# Antibody Fv variants against NapD

The target is the chaperone NapD from Colwelliaceae.

Target sequence: MTSETTKQAEFHVASFVAQITPTCEDEFKDLITAIPGAEVHAISETGKIVFTIEATQQYIIGNYIDTIKSNTGLLTLAPVYHQYITEE

Starting Fv, numbered sequentially along each chain: VH: EVQLVQSGAEVKKPGSSVKVSCKASGGSFRFMSISWVRQAPGQGLEWMGAIVVIYDKTNYAQKFQGRVTITADESTSTAYMELSSLRSEDTAVYYCARIRGPSMWFGYWGQGTLVTVSS VL: NFMLTQPHSVSESPGKTVTISCTRSSGRITGMPVQWYQQRPGSAPTTVIYENNKRPSGVPDRFSGSIDSSSNSASLTISGLKTEDEADYYCQSFDIDNPAQVFGGGTKLTVL

Co-folded model of the target and the binder:
């Protein structure tokens, strides 16, 4: 592909709020940190965690979410936004 | 550029419902998150709820739980906010806005829709 | 649940500097980023600061945002005030625990 006339890089960013069993917070943060393109942004005083996943395709985010949902410490997981980005 | 164009002003009677539309253009609607914010005359901004379109997931402000329904139609790139059991206190300008980034800031706003609930 | 408290009004002369505060009632102001919106009469709000201190394209650098952990507050500072800056200003942050967006009560800026 020629760089000047080729399509711009595309990626997806999704944000989630997770509620975690109190004793599992550190394990959950480690799980998120190990996911390529994921980042923990905030932790509330009640143990809820805001994190994002960036990936080049929507289905990659979905696959990581399926893995996250299998974590036994996870009580709830709610998406709070999704954004599709074309690189400038 | 992303644009959000809302339906026109409405006059409603107490006890009825209103459904305001918000048509998005200039982006991929499926991957948008749309919030609804209202502003009563002379008052501040009040968040009502949002939808994450791809997941069909809504989050509602506690104050509006049970009265508000937010939906999206991907085929028309249009989000909707329906508020039921209207009261005179629901007279306001209703805005849609697109959520952006991990801080969830409102990068794009619709022009607003005045809903008047006449007693 | 938390509230964001702003002064009802502030005023200052053209060319001067004004600071508008936004104080969080419970939890830490640093828990989630703070945004600032400008609303002129009859218009939809527009973003002037996002993520505490970043400006969207087209917002002049005389608009700046800051966080003060010790007073649990955010501030919008407008230097070199112009008459067109006369507007209502709202801070906003996300409440992780609900989840919900929270706006401050708004501040009317008058440029005398």
């Amino acid at each position: 592909m020629t760089s000047e006339t080729t399509k711009q890089a595309e990626f997806h960013v999704a944000s989630f709020v997770a509620q975690i069993t109190p004793t599992c917070e550190d394990e959950f943060k480690d799980l998120i940190t190990a996911i390529p393109g994921a980042e923990v942004h905030a932790i509330s005083e009640t143990g809820k965690i805001v994190f994002t996943i960036e990936a080049t395709q929507q289905y990659i985010i979905g696959n990581y979410i399926d893995t996250i949902k299998s974590n036994t410490g996870l009580l709830t997981l709610a998406p709070v936004y999704h954004q599709y980005i074309t690189e400038e | 550029e992303v644009q959000l164009v809302q339906s026109g002003a409405e006059v409603k009677k107490p006890g009825s419902s209103v459904k305001v539309s918000c048509k998005a253009s200039g982006g991929s609607f499926r991957f948008m998150s749309i919030s609804w914010v209202r502003q009563a005359p002379g008052q501040g901004l009040e968040w009502m709820g949002a939808i994450v379109v791809i997941y069909d997931k809504t989050n509602y402000a506690q104050k509006f739980q049970g009265r508000v329904t937010i939906t999206a139609d991907e085929s028309t790139s249009t989000a909707y906010m329906e508020l039921s059991s209207l009261r005179s206190e629901d007279t306001a300008v209703y805005y849609c806005a697109r959520i952006r980034g991990p801080s969830m800031w409102f990068g794009y706003w619709g022009q607003g829709t005045l809903v008047t609930v006449s007693s | 649940n938390f509230m964001l408290t702003q002064p009802h009004s502030v005023s200052e002369s053209p060319g001067k500097t004004v600071t508008i505060s936004c104080t969080r009632s419970s939890g830490r102001i640093t828990g989630m980023p703070v945004q600032w919106y400008q609303q002129r009469p009859g218009s939809a709000p527009t973003t002037v600061i996002y993520e505490n201190n970043k400006r969207p394209s087209g917002v002049p650098d005389r608009f700046s945002g800051s966080i003060d952990s010790s007073s649990n507050s955010a501030s919008l500072t407008i230097s070199g005030l112009k008459t067109e800056d006369e507007a209502d200003y709202y801070c906003q942050s996300f409440d992780i625990d609900n989840p919900a967006q929270v706006f401050g009560g708004g501040t009317k800026l008058t440029v005398l």

All structures and binding effects here are computed predictions, so experiments could show something different.

## Heavy Ser33Thr / light Pro99Ile

This variant pairs heavy Ser33Thr in CDR-H1 with light Pro99Ile in CDR-L3. The serine rests against target Tyr81 and hydrogen-bonds to the backbone of target His82, while the proline only grazes target Val80.

The variant is predicted to engage the target far more strongly than the starting design does, and it becomes the reference, the design on which further mutations are made. Heavy Thr33 keeps the hydrogen bond, and light Ile99 reaches target Val17. That added nonpolar contact may explain the gain, but neither mutation is tested alone.

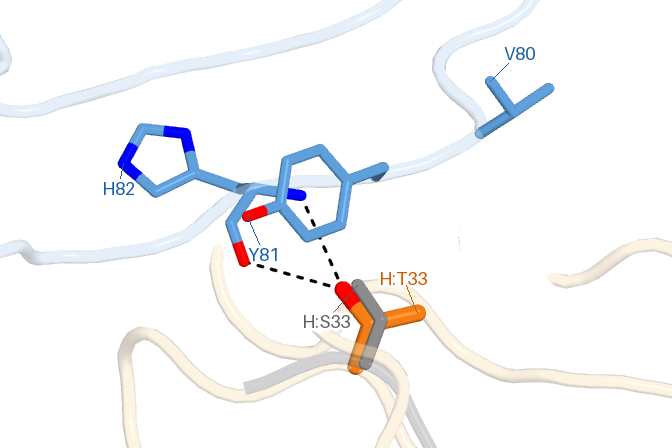
Heavy Ser33Thr, with the old side chain in gray, the new one in orange, and target Val80, Tyr81 and His82 in blue. In every panel, a dashed line is a polar contact in that particular model; the description keeps to bonds found in a majority of the models.

## Light Asp97Ser

Light Asp97 in CDR-L3 becomes serine. The aspartate hydrogen-bonds to target Ser44 and Thr46, lies against Thr46, and bonds through its own backbone to target Lys48.

Engineered into the reference, the mutation greatly loosens predicted binding and is dropped. Serine keeps these hydrogen bonds but loses the packing against target Thr46. The bonds alone therefore seem insufficient, and aspartate's size or its negative charge near the target lysine may matter.

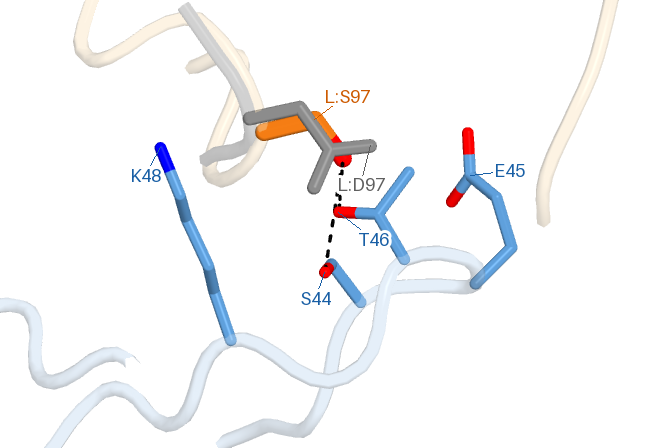
Light Asp97Ser beside target Ser44, Glu45, Thr46 and Lys48.

## Light Asp97Arg

Arginine replaces the same light-chain aspartate, the partner of target Ser44, Thr46 and Lys48.

With Asp97Arg, the Fv is expected to bind much more loosely, so aspartate stays. Arginine retains the packing on target Thr46 and the backbone bond to Lys48, but loses the hydrogen bonds to Ser44 and Thr46. Both replacements remove a negative charge, which suggests that this site prefers a short acidic side chain.

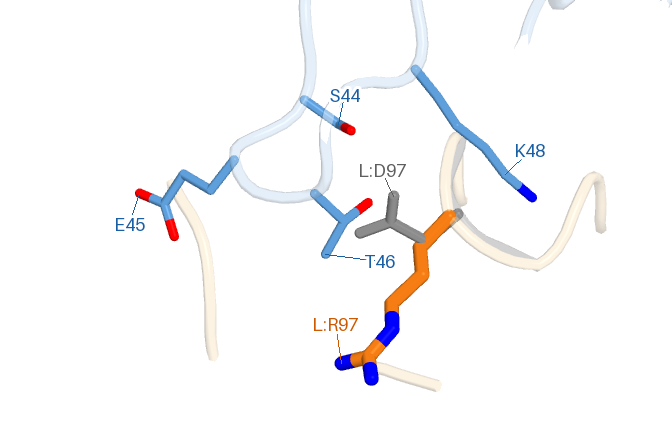
Light Asp97Arg beside target Ser44, Glu45, Thr46 and Lys48.

## Light Gly31Leu

Light Gly31 in CDR-L1, which makes only marginal contact with target Ala42, becomes leucine.

The Gly31Leu variant is modelled as engaging the target more strongly than the reference does, and it takes over as the reference. Leucine lies against target Ala42 and Ser44, probably covering a stretch of strand that glycine, with no side chain, leaves exposed.

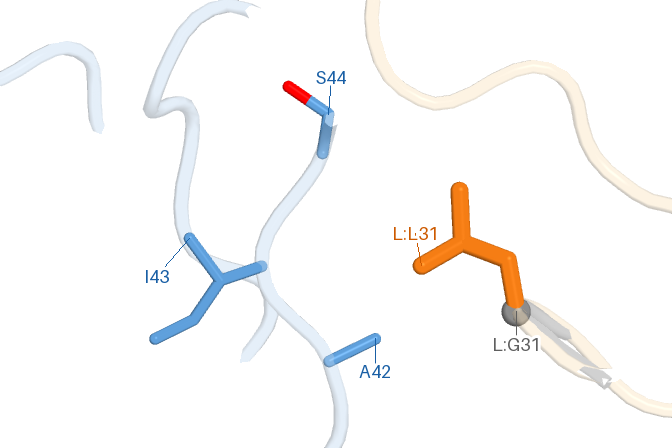
Light Gly31Leu with target Ala42, Ile43 and Ser44.

## Heavy Ser28Thr

Threonine replaces heavy Ser28, a CDR-H1 residue that just brushes target Tyr84.

Introduced into the reference, the mutation roughly preserves computed binding and is not kept. Threonine makes fuller contact with the tyrosine, but this spot appears to be too peripheral to contribute much.

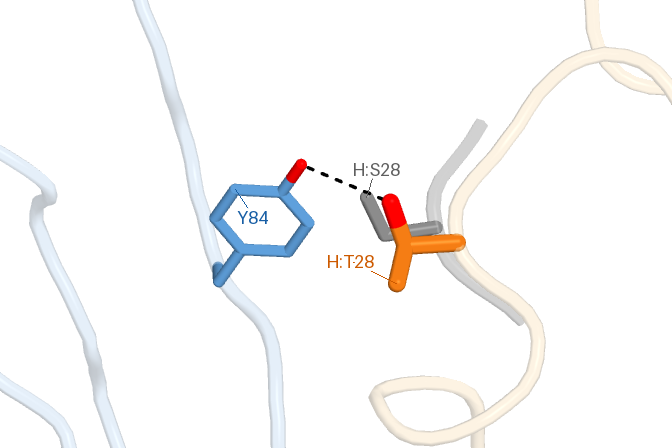
Heavy Ser28Thr next to target Tyr84.

## Light Ile96Gln

Light Ile96 in CDR-L3 becomes glutamine. The isoleucine sits against target Ser44, Lys48 and Val50.

For Ile96Gln, the prediction is looser binding, and the reference stands. Glutamine still touches target Ser44 and Val50 and adds a hydrogen bond to the backbone of Lys48. That bond probably does not repay the cost of taking a polar amide out of water and placing it beside a valine.

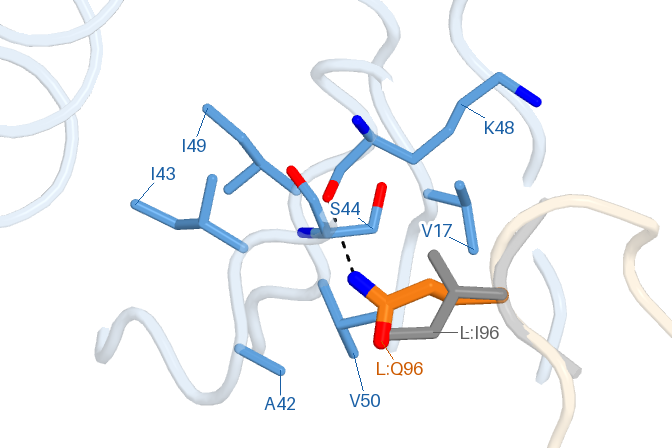
Light Ile96Gln among target residues including Val17, Ser44, Lys48 and Val50.

## Light Ile96Leu/Ile99Val

Two CDR-L3 isoleucines change together. Light Ile96, against target Ser44, Lys48 and Val50, becomes leucine, and light Ile99, against target Val17, becomes valine.

The variant is predicted to engage the target about as strongly as the reference does, and it is not carried forward. Leucine keeps the old contacts and adds target Val17, Ala42 and Ile43. Light Val99 still meets target Val17, and light Met32 now meets target Val50. The patch seems to accept different aliphatic shapes without rewarding the wider contact, though the mutations could also offset each other.

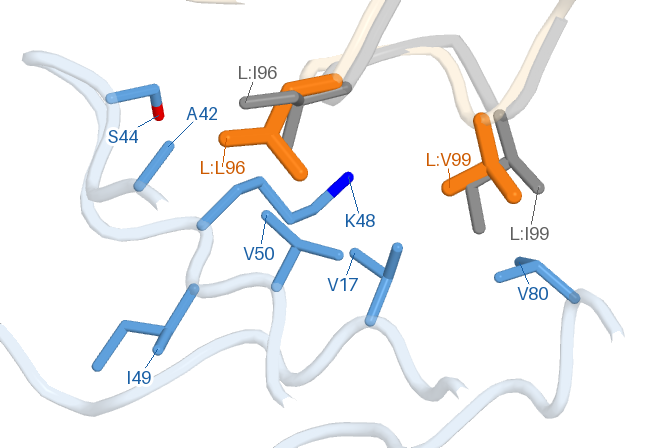
Light Ile96Leu/Ile99Val with target residues including Val17, Ala42, Ser44, Lys48 and Val50.

## Heavy Arg30His / light Ile96Pro

Heavy Arg30 in CDR-H1, which has no lasting contact with the target, becomes histidine. Light Ile96, the neighbour of target Ser44, Lys48 and Val50, becomes proline.

Built into the reference, the pair leaves modelled binding about the same, and neither mutation is kept. Histidine only skims target Gln58. Proline touches target Val17 and Val50, and light Met32 again reaches Val50. Together with the leucine and glutamine results, this suggests that nonpolar character matters more than exact shape at light position 96.

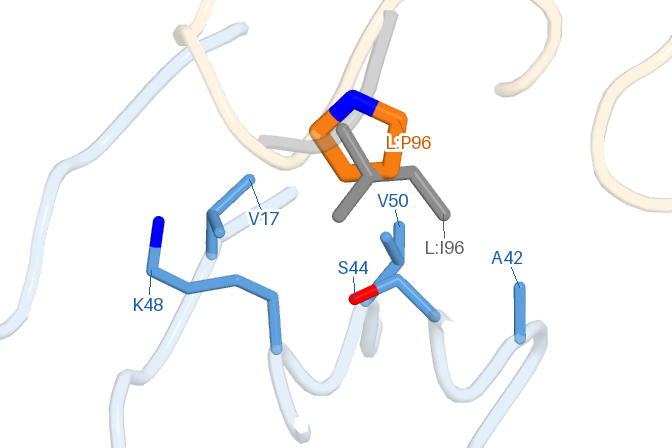
Light Ile96Pro with target Val17, Ala42, Ser44, Lys48 and Val50.

## Heavy Tyr55Ser/Asn59Gly

In CDR-H2, heavy Tyr55 becomes serine and heavy Asn59 becomes glycine. The tyrosine rests on target Phe16 and Pro79 and hydrogen-bonds to His82, while the asparagine bonds to the backbone of target Pro79.

With these mutations, the Fv is expected to bind more loosely, so both are set aside. Serine scarcely reaches target Pro79, and glycine makes no consistent contact. The lost ring packing and hydrogen bonds are the likely cause, though each mutation's share is unknown.

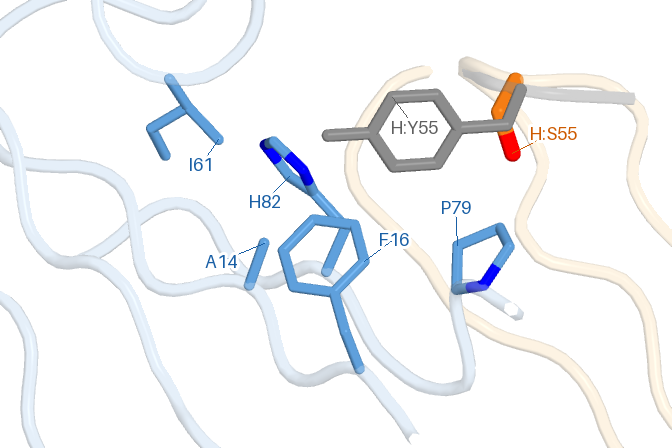
Heavy Tyr55Ser with target Ala14, Phe16, Ile61, Pro79 and His82.

## Heavy Ser28Phe

Heavy Ser28, in glancing contact with target Tyr84, now becomes phenylalanine.

The Ser28Phe variant is computed to engage the target about as strongly as the reference does, and serine stays. The new ring leans on target Tyr84, while heavy Thr33 loses a contact with target Tyr81 that varies between models of the reference. As with threonine, closer contact with target Tyr84 from this position appears to bring no net benefit.

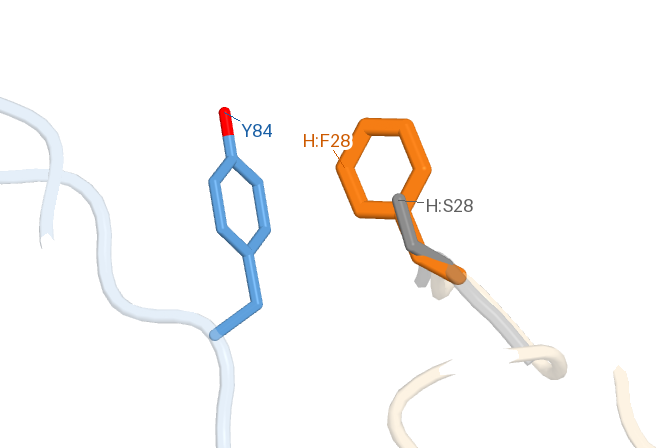
Heavy Ser28Phe next to target Tyr84.

## Heavy Met104Phe / light Leu31Gly

Heavy Met104 in CDR-H3, which lies on target Val80 and Tyr81, becomes phenylalanine. Light Leu31, which covers target Ala42 and Ser44, returns to glycine.

Engineered into the reference, the mutations loosen predicted binding and are dropped. Phenylalanine keeps methionine's partners and adds target Ser15 and Val50, whereas glycine hardly meets Ala42. The earlier Gly31Leu result suggests that losing leucine could account for the decline, leaving the effect of phenylalanine itself unresolved.

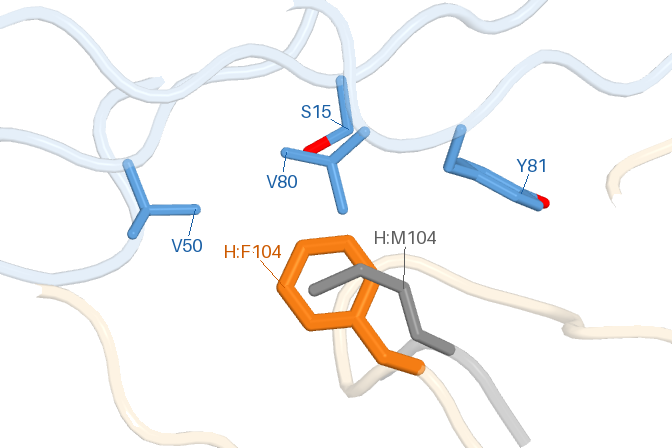
Heavy Met104Phe with target Ser15, Val50, Val80 and Tyr81.

## Heavy Lys57Ser/Arg100Leu

Heavy Lys57 in CDR-H2, which rests against target Pro79, becomes serine. Heavy Arg100 in CDR-H3, only faintly in contact with target Gln83, becomes leucine.

For this pair, the prediction is tighter binding, and the variant becomes the reference. Serine still touches target Pro79, which heavy Val52 now also reaches, and leucine settles against target Gln83. Replacing two long, positively charged side chains may allow a closer fit, but the gain cannot be assigned to either mutation.

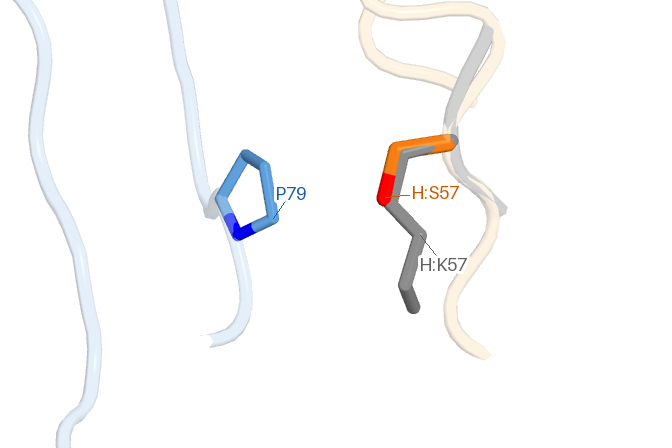
Heavy Lys57Ser next to target Pro79.

## Heavy Thr33Asn/Tyr55Met

Heavy Thr33 becomes asparagine and heavy Tyr55 becomes methionine. In the current reference, the threonine touches target Tyr81 and bonds to the His82 backbone. The heavy-chain tyrosine lies against target Phe16, Pro79 and His82, and also hydrogen-bonds to that histidine.

The variant is predicted to engage the target far less strongly than the reference does, and it is discarded. Asparagine reproduces threonine's contacts, but methionine keeps only target Phe16 and Pro79. Nearby, heavy Phe31 loses target His82, heavy Val52 loses target Pro79, and heavy Gly101 loses its backbone bond to target Gln83. Removing the tyrosine may unsettle the fit along this strand, although asparagine could contribute too.

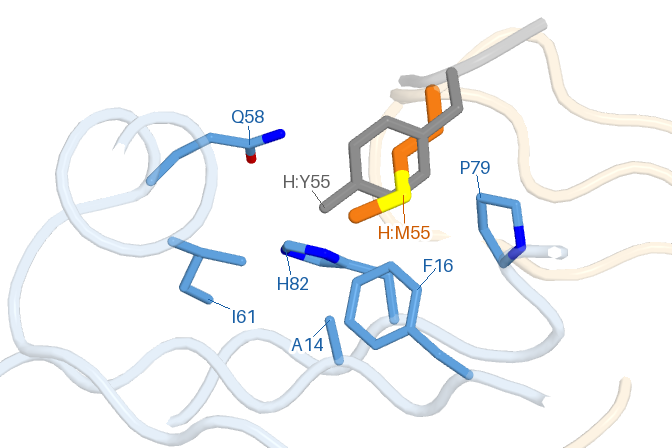
Heavy Tyr55Met among target residues including Phe16, Gln58, Pro79 and His82.

## Heavy Thr33Gln

Glutamine replaces heavy Thr33, the partner of target Tyr81 and the His82 backbone.

Placed in the reference, the mutation roughly preserves modelled binding and is not adopted. Glutamine still touches target Tyr81 but bonds to the backbone of Val80 instead. A hydrogen bond to one part of this strand can apparently stand in for a bond to another.

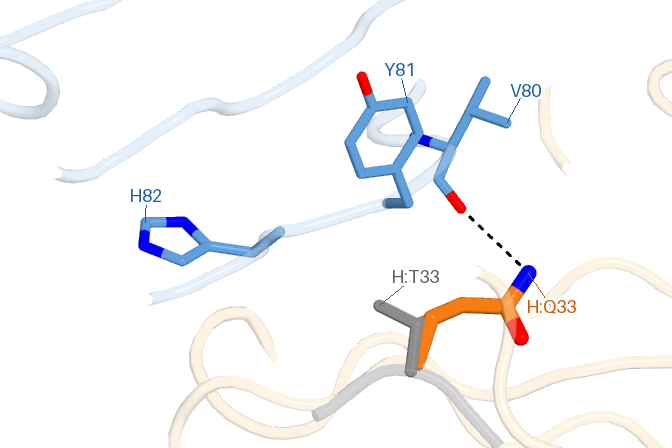
Heavy Thr33Gln with target Val80, Tyr81 and His82.

## Heavy Met104Gly / light Leu31Lys

Heavy Met104, against target Val80 and Tyr81, becomes glycine. Light Leu31, which touches target Ala42 in this reference, becomes lysine.

With both mutations, the Fv is expected to bind more loosely, and the reference is unchanged. Glycine retains only a trace of contact with target Tyr81, and heavy Tyr55 no longer lies against target His82. Lysine still meets target Ala42 and adds a hydrogen bond to the Ile43 backbone. The gap left by methionine is a plausible cause, though lysine's charge may also carry a cost.

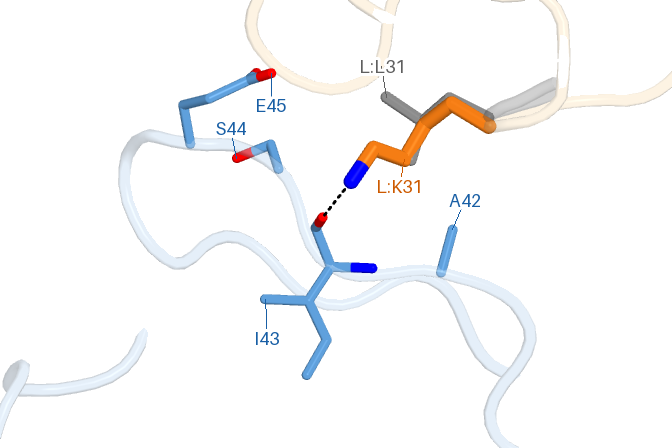
Light Leu31Lys with target Ala42, Ile43, Ser44 and Glu45.

## Heavy Ser33Thr/Lys57Ser/Arg100Leu with light Gly31Leu/Pro99Ile

The best design of the series carries these five mutations. It is predicted to bind far more strongly than the starting Fv, and its interface is modelled with confidence.

Final sequence: VH: EVQLVQSGAEVKKPGSSVKVSCKASGGSFRFMTISWVRQAPGQGLEWMGAIVVIYDSTNYAQKFQGRVTITADESTSTAYMELSSLRSEDTAVYYCARILGPSMWFGYWGQGTLVTVSS VL: NFMLTQPHSVSESPGKTVTISCTRSSGRITLMPVQWYQQRPGSAPTTVIYENNKRPSGVPDRFSGSIDSSSNSASLTISGLKTEDEADYYCQSFDIDNIAQVFGGGTKLTVL

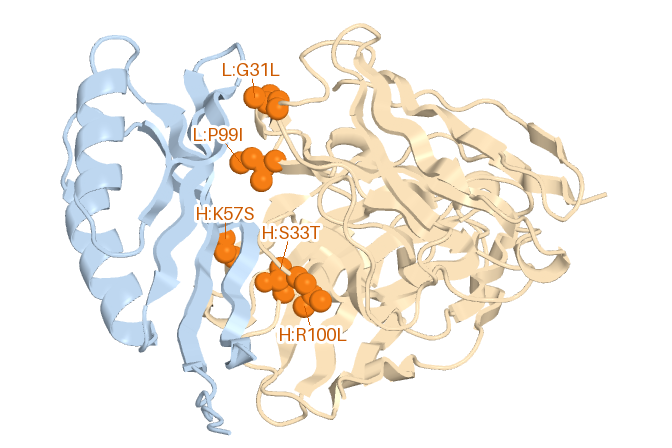
The whole final complex, with the target in pale blue, the Fv in pale orange and the side chains that differ from the start as orange spheres.

## What the predictions favor against NapD

On the heavy chain, the predictions favor close packing and hydrogen bonds along the target strand from Pro79 to Tyr84. Heavy Tyr55 supplies both, while heavy Phe31, Val52, Ile54 and Met104 provide nonpolar bulk. Heavy position 33 suits a polar side chain that reaches the target backbone, such as threonine or glutamine, and heavy Asn59 and Gly101 add further hydrogen bonds. Heavy Ser57 and Leu100 are preferred as a pair over lysine and arginine.

On the light chain, they favor Asp97 beside target Ser44, Thr46 and Lys48, with nonpolar residues around it: leucine at light 31 over target Ala42, an aliphatic residue at light 96 over target Val50, and isoleucine or possibly valine at light 99 against target Val17.

The changes to avoid are replacing light Asp97 with serine or arginine, putting glutamine at light 96, and leaving glycine at light 31. Removing heavy Tyr55 or stripping the side chain from heavy Met104 also looks unfavorable, though that evidence comes only from paired mutations. Extra bulk at heavy position 28 brings no predicted gain.